Q: The target is the TY-Chap C-terminal domain-containing protein from Actinomycetes.

Target sequence: MTLRRDQIEWACADSTALIELVGFGMDEVVELRELAEHEWDRGNAEIAQHLEQEASAWGHTVRLLRAALAAAGIEEHTGRHRRAS

Starting nanobody, numbered sequentially along the chain: QVQLQESGGGSVQAGGSLKLSCAASGRALSDLTIGWFRQAPGQDREFVATILKSGFTFYADSVKGRFTISRDNAKNTGYLQMNSLKPEDTAVYYCAAGERPGARLTYLYDYWGQGTQVTVSS

Modelled complex:
């Protein structure tokens, strides 16, 4: 389970939503992988594989959301431009 | 400090509907993520649904399409509309709230209600 395209587009118009969804997605990746390990240990390979696929989908979604956050940050300031260090 | 009070539980026949409420005091729910969990006798507490501050919702697969989480920030109240109820939905339902975006991880929720019983008979 991850986000639909329209939900991602909605989030891209709202930096607060982007930050919140990145945090949510990162926690989902961790939990789904822990659940998958539990199911592997119980011998439920089909369920475990499904959970790993969902974790990977959330990982990809988080990457997209972070890219959108970085793009939104261009107006506010990002590390992609000159930075006083 | 946040206090959460569930209401709306009860007994219903399979196929019926119930709407649970979670009234909050002490702090605005608009600043929090709201979650619903449930616990059947002898089982671990199970994630049901969450609504983030931004309005995004997520559901356990077992309730997707049947349950709807929502909130009314003006009334400082969260809701869980439960349709097409099955005997398997019988549990104590808990409202929870937290500052972090929460999902199925109970430790991400800082505040918990006392629970309200939902019983679905065949």
């Amino acid at each position: 389970m991850t986000l639909r395209r329209d939900q991602i587009e909605w989030a891209c118009a709202d930096s607060t939503a982007l930050i919140e969804l990145v945090g949510f997605g990162m926690d989902e990746v961790v939990e789904l992988r822990e659940l998958a390990e539990h199911e592997w240990d119980r011998g439920n390979a089909e369920i475990a594989q499904h959970l790993e696929q969902e974790a990977s989908a959330w990982g990809h979604t988080v990457r997209l959301l972070r890219a959108a956050l970085a793009a939104a940050g261009i107006e506010e300031h990002t590390g992609r431009h000159r930075r006083a260090s | 400090q946040v206090q959460l009070q569930e209401s709306g539980g009860g007994s219903v026949q399979a196929g019926g509907s119930l709407k649970l409420s979670c009234a909050a005091s002490g702090r605005a729910l608009s600043d929090l993520t709201i979650g619903w969990f449930r616990q059947a006798p002898g089982q671990d507490r199970e994630f049901v649904a969450t609504i983030l501050k931004s309005g995004f919702t997520f559901y356990a697969d077992s309730v997707k399409g049947r349950f709807t989480i929502s909130r009314d920030n003006a009334k400082n109240t969260g809701y869980l509309q439960m349709n097409s109820l099955k005997p398997e939905d019988t549990a104590v339902y808990y409202c929870a709230a937290g500052e972090r975006p929460g999902a199925r991880l109970t430790y991400l929720y800082d505040y918990w209600g006392q629970g309200t019983q939902v019983t679905v008979s065949s």

A: All structures and binding outcomes here are computational estimates, and none has been measured.

Q: Does Y59I+G102E+L108I disrupt the binder's association with the target?

A: Yes, association is predicted to suffer. Binder Y59 in CDR2 and G102 in CDR3 only graze the target, and CDR3's L108 makes no steady contact. The candidate has no reliable pose, though the new glutamate may be repelled by this acidic surface.

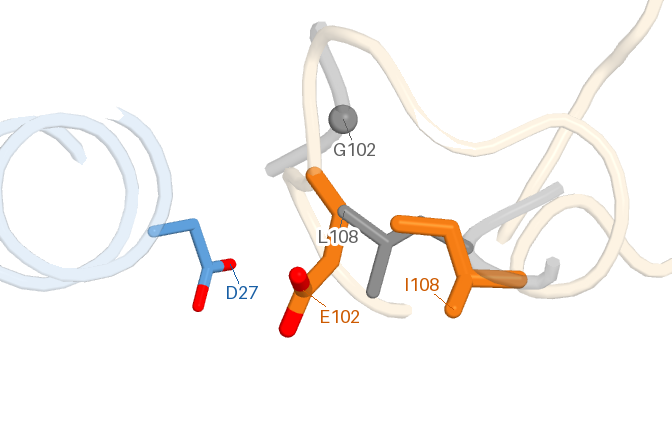
G102E and L108I overlaid on the earlier pose near target D27, with old side chains gray, new ones orange and target residues blue. These views use one predicted model apiece and draw its polar contacts as dashes; the description keeps to bonds found in a majority of the models.

Q: Does L52K+L105W favour binding or disfavour it?

A: The prediction disfavours it. Binder L52 in CDR2 rests on target E20 and F24, and L105 in CDR3 on target E31. No convincing pose emerges; lysine may suit the aromatic ring poorly, or tryptophan may be too bulky.

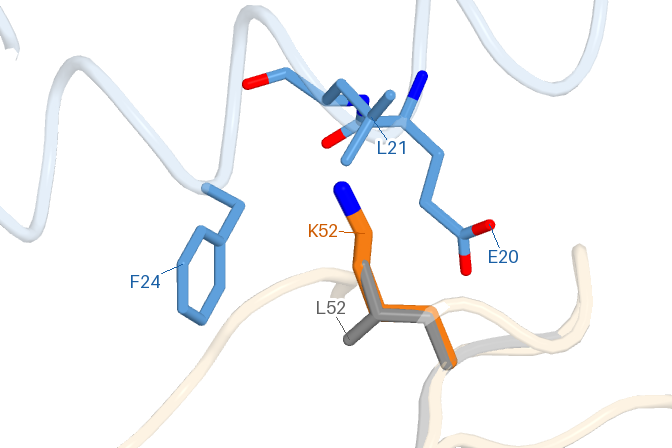
L52K overlaid on the earlier pose beside target E20, L21 and F24.

Q: Is F56Y+P101F+R104N better, worse or the same as the running best?

A: Far worse in the model, with no dependable pose. The edits alter CDR2's F56, which lies against target Q7, W10, A11, A17 and L21, and CDR3's P101, which meets target F24. They also remove binder R104's salt bridge to target E28. Any of these could matter.

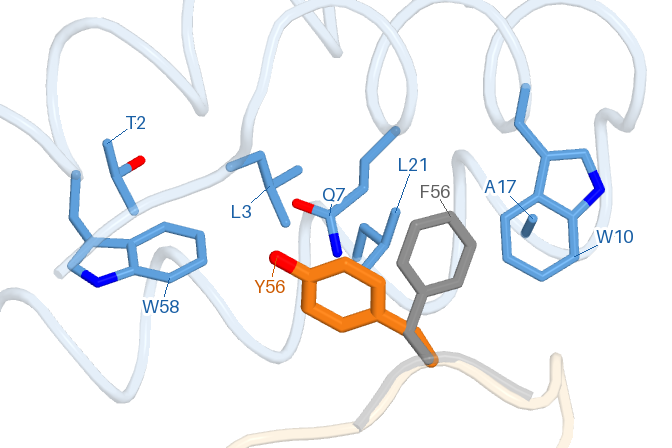
F56Y overlaid on the earlier pose near target Q7, W10, A17 and L21.

Q: Might L105N be expected to bind more poorly?

A: No, it is predicted to bind better and becomes the running best. The binder's leucine presses on target E31, while asparagine just brushes it. Contacts alone don't explain the gain, but a polar amide may be more comfortable beside a carboxylate.

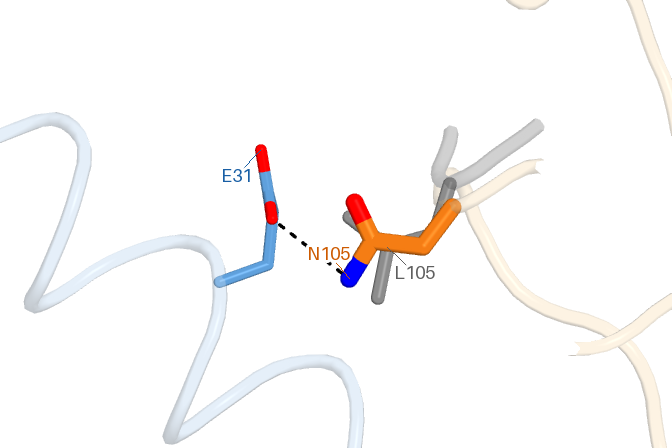
L105N beside target E31.

Q: Would R104L bind better or worse than the running best?

A: Much worse, by prediction, and no trustworthy pose remains. Binder R104 supplies this design's only salt bridge to target E28, so leucine probably leaves that charge without a partner.

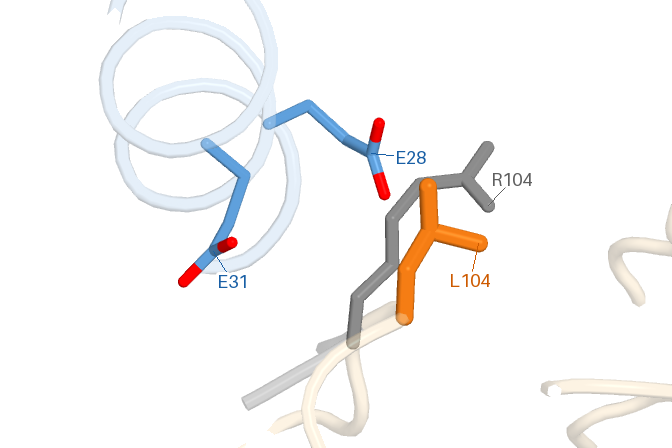
R104L beside target E28 and E31.

Q: Is K53I+F56M+A103R likely to hurt the interaction?

A: No, it is predicted to help, and all three edits carry forward. In CDR3, R103 keeps alanine's contact with target F24 and adds a salt bridge to target E28. In CDR2, I53 retains the backbone hydrogen bond to target E20, and M56 still covers target Q7, W10 and L21, though not A11. Binder T57 gains a backbone hydrogen bond to target Q7, while binder L52 slips off F24. The salt bridge is a plausible contributor, but the edits come together.

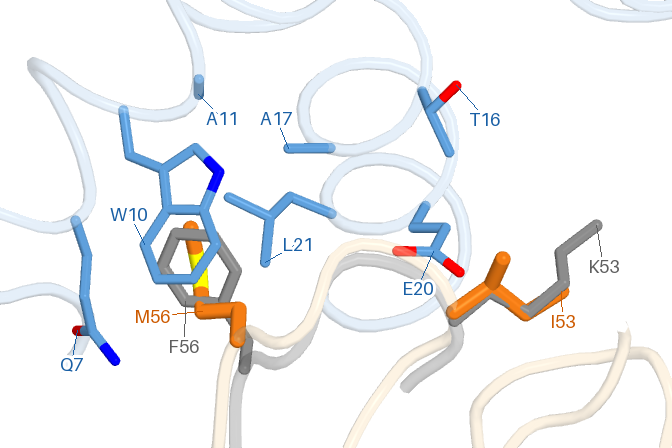
F56M and K53I near target Q7, W10, E20 and L21.

Q: Does G55H disrupt association?

A: No, predicted association is about the same, so the running best stands. Histidine in CDR2 leans on target W10, which glycine hardly reaches, but the added contact seems to buy little.

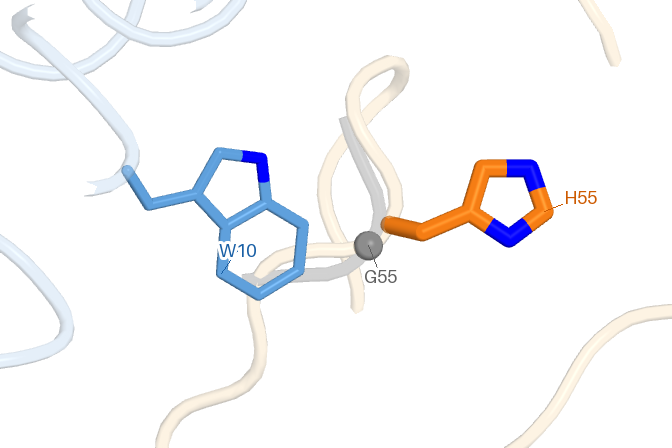
G55H beside target W10.

Q: Does L52Y+F58N favour binding or disfavour it?

A: It is strongly disfavoured in the model, with no credible pose. Binder F58 in CDR2 covers target L3, L21 and F24, a hydrophobic patch that asparagine would probably fill badly. Tyrosine may also crowd the place of binder L52 against target E20.

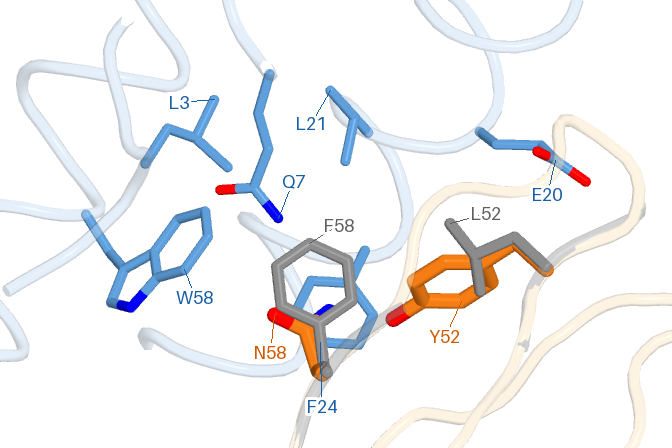
F58N and L52Y overlaid on the earlier pose near target L3, E20, L21, F24 and W58.

Q: How does T33G+S54A+R104I compare with the running best?

A: It is computed to be better and takes over. Binder I104 gives up the salt bridge to target E28, keeps its contacts with E31 and L35, and adds L32. With binder R103 now pairing with E28, position 104 is probably free to be hydrophobic. CDR2's A54 loses serine's hydrogen bond to target E20 and contact with T16, but keeps the backbone bond. CDR1's G33 drops a marginal contact, and binder L52 and I53 settle back onto target F24 and E20, respectively. No edit can be credited alone.

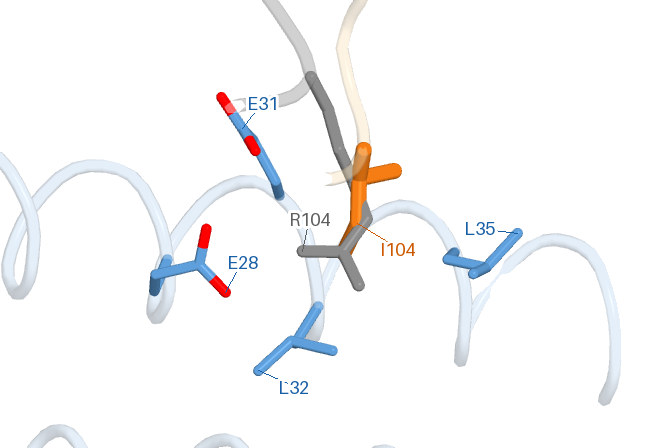
R104I among target E28, E31, L32 and L35.

Q: Might G55P+N105Y bind more poorly?

A: Yes, much poorer binding is expected. Binder Y105 reaches target E34 with a hydrogen bond but loses asparagine's backbone bond to E31. Binder P55, like glycine, skims target W10. The contacts hardly explain so large a drop; proline may strain the CDR2 turn.

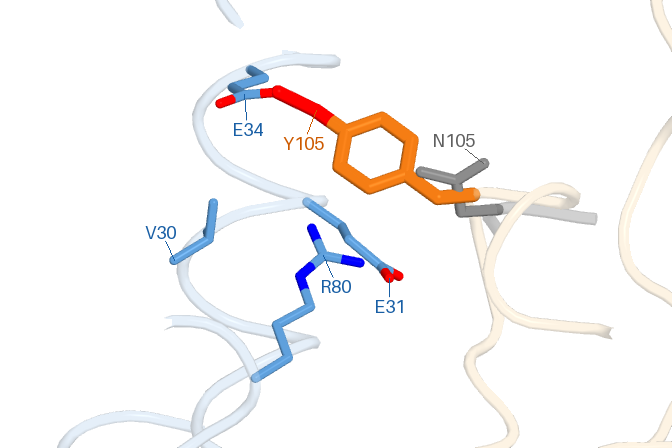
N105Y near target V30, E31, E34 and R80.

Q: Would F58M+E99N+G102N bind better or worse than the running best?

A: Worse, the prediction says. Binder M58 keeps target L3, F24 and W58 but loses L21, perhaps covering the patch less fully than a ring. In CDR3, position 99 stays out of steady contact, and N102 makes only glancing ones.

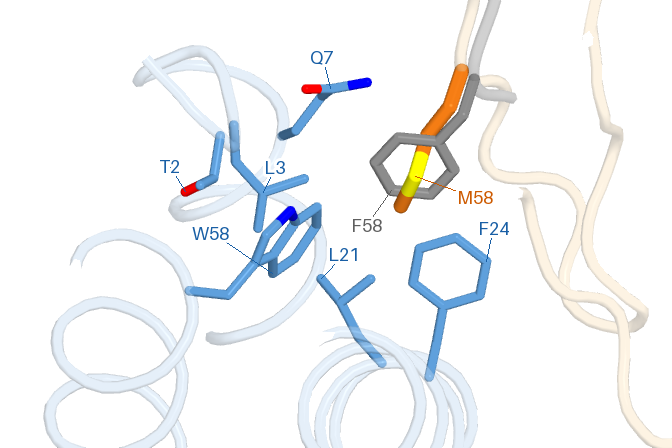
F58M near target L3, L21, F24 and W58.

Q: Is G102S+I104L likely to hurt the interaction?

A: No, it should help, according to the model, and this becomes the running best. Binder L104 holds target E31 and L32 but lets go of L35 and the backbone bond to E31, while S102 merely grazes target F24. Binder R100 gains packing on target D27, R103 leaves F24, and N105 trades its backbone bond to E31 for a side-chain one. The benefit may come from CDR3 settling differently as a whole.

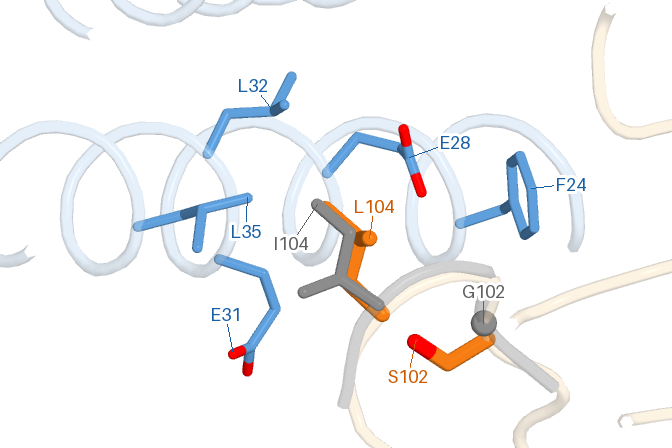
I104L and G102S near target F24, E28, E31, L32 and L35.

Q: Does I53F+T57S+L104M disrupt association?

A: Yes, severely, in the prediction. Binder F53 adds target T16, S57 keeps the backbone bond to target Q7, and M104 adds target E28. Only binder R100's packing on target D27 disappears, so the contacts leave the size of the loss unexplained.

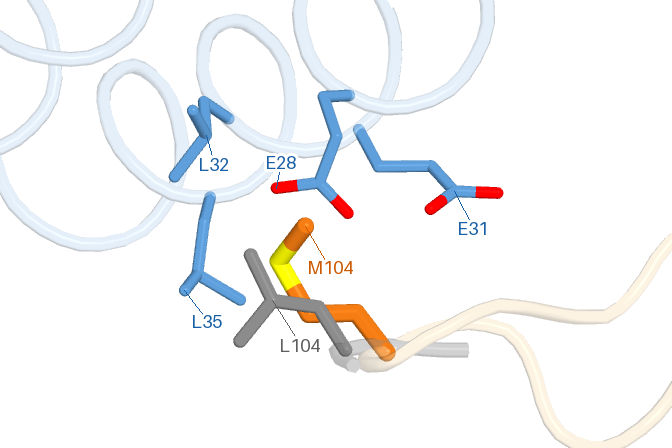
L104M among target E28, E31, L32 and L35.

Q: Does F58I+L104V favour binding or disfavour it?

A: Predicted binding is heavily disfavoured. Binder I58 keeps target L3 and F24 but loses Q7, L21 and W58, and binder V104 exchanges target L32 for L35. Binder R103 gains a backbone bond to target E28, while R100 loses its packing on D27. The smaller side chains probably underfill both hydrophobic sites.

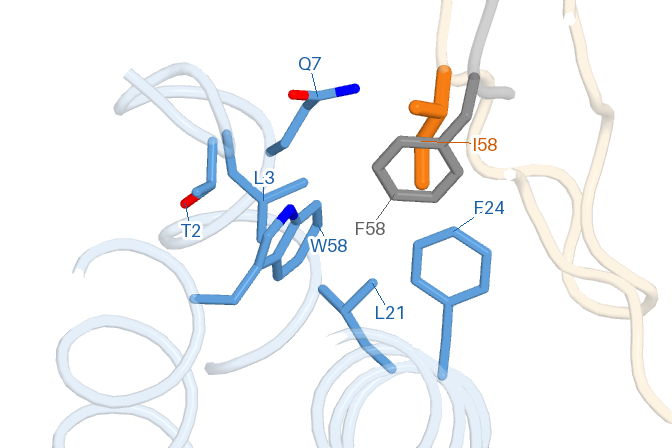
F58I near target L3, Q7, L21, F24 and W58.

Q: Is R103A better, worse or the same as the running best?

A: Far worse, as modelled. The binder's arginine forms salt bridges with target E28 and E54, whereas alanine meets only target M1. Binder R100 also stops packing on target D27. This lone edit suggests that R103 anchors CDR3 to the acidic pair.

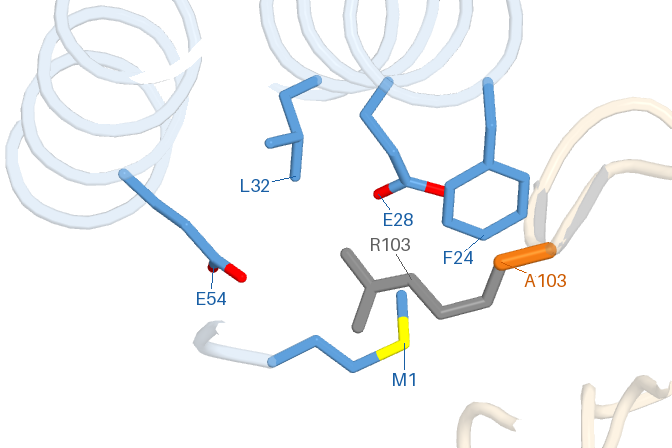
R103A near target M1, F24, E28, L32 and E54.

Q: Might L108K bind more poorly?

A: No, predicted binding is similar, and the edit is not kept. The binder's leucine scarcely meets target D27, while lysine forms salt bridges to D27 and E31. A hydrogen bond to E31 also passes from binder N105 to S102. The new charge pairs may only just repay the cost of shedding water.

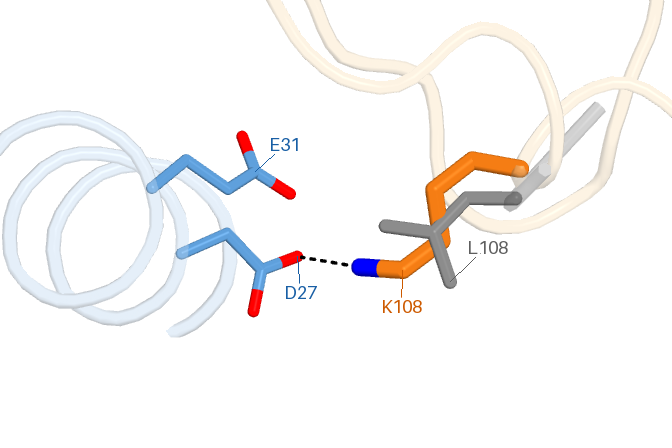
L108K beside target D27 and E31.

Q: Would L52G+R103I+N105W bind better or worse than the running best?

A: Far worse in the calculation, with no reliable pose. The edits remove the binder side chains that pack on target E20 and F24, pair with E28 and E54, and hydrogen-bond to E31. Losing the arginine could be enough, given R103A.

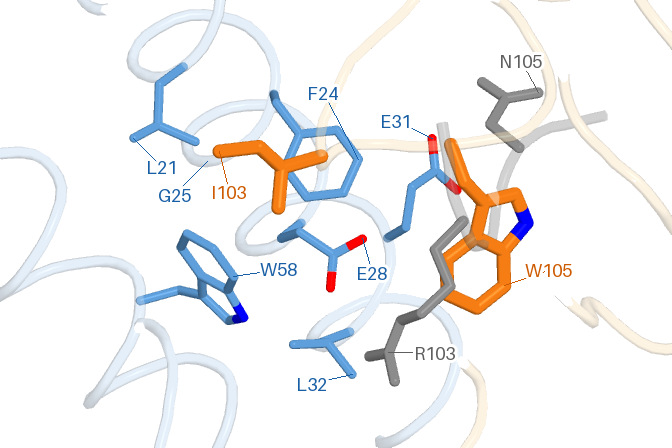
R103I and N105W overlaid on the earlier pose near target F24, E28, E31 and L32.

Q: Is S102A+R103Q+L108M likely to hurt the interaction?

A: Yes, it is predicted to hurt badly. Binder Q103 touches target F24 and makes a backbone bond to E28, but both salt bridges vanish. Binder A102 stays marginal, and M108 rests on target D27. A neutral amide apparently cannot replace the positive charge.

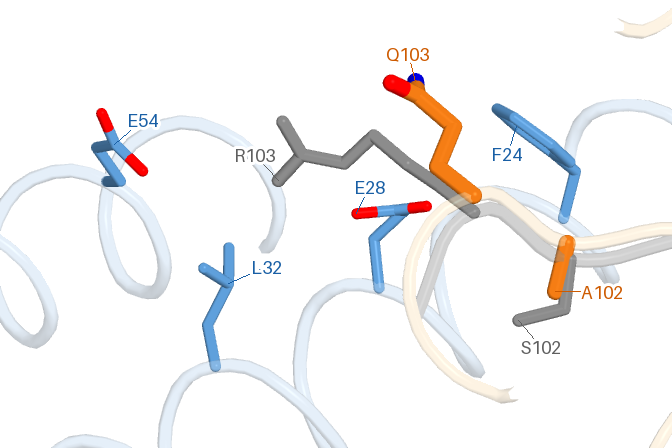
R103Q and S102A near target F24, E28, L32 and E54.

Q: Does L52Y+P101I+N105T disrupt association?

A: Yes, the model predicts major disruption and finds no convincing pose. Binder L52 and P101 both border target E20 and F24, where larger residues may not fit, and threonine may miss binder N105's hydrogen bond to target E31. The causes can't be separated.

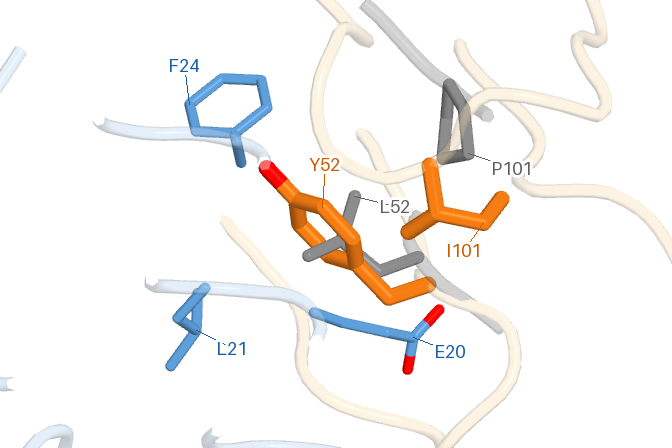
L52Y and P101I overlaid on the earlier pose beside target E20, L21 and F24.

Q: Which design is best overall?

A: The one carrying T33G+K53I+S54A+F56M+G102S+A103R+R104L+L105N. It is predicted to bind far better than the start, with a confidently modelled interface.

Final sequence: QVQLQESGGGSVQAGGSLKLSCAASGRALSDLGIGWFRQAPGQDREFVATILIAGMTFYADSVKGRFTISRDNAKNTGYLQMNSLKPEDTAVYYCAAGERPSRLNTYLYDYWGQGTQVTVSS

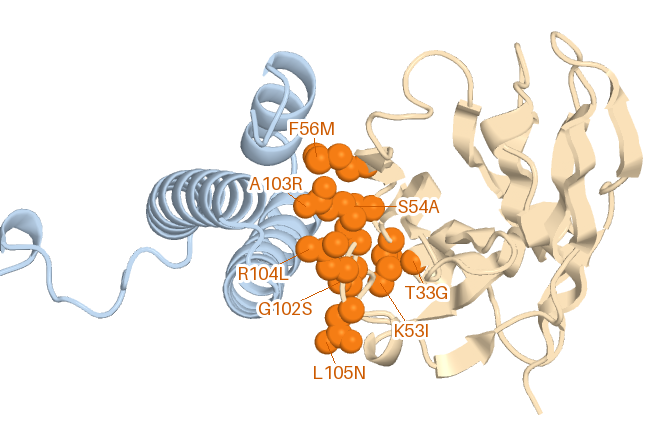
The final complex, with the target pale blue, the binder pale orange and side chains that differ from the start as orange spheres.

Q: What does this target want from a binder?

A: The predictions favour hydrophobic cover from CDR2 and well-placed charge from CDR3, on a largely helical surface. In CDR2, they favour F58 over target L3, L21, F24 and W58, L52 against target E20 and F24, and M56 beside target W10. Backbone hydrogen bonds tie binder positions 53 and 54 to target E20, and 57 to target Q7.

In CDR3, the clearest preference is arginine at 103, pairing with target E28 and E54, while binder R100 meets target D27. With R103 present, leucine at 104 suits target L32, and a small polar asparagine at 105 suits target E31.

The predictions argue against leaving target E28 without a positive partner. Shrinking binder F58, replacing L52 or putting a large aromatic at 105 also fares badly, though only in combination with other edits. Extra contacts at binder positions 55 and 108 bring no predicted gain on their own.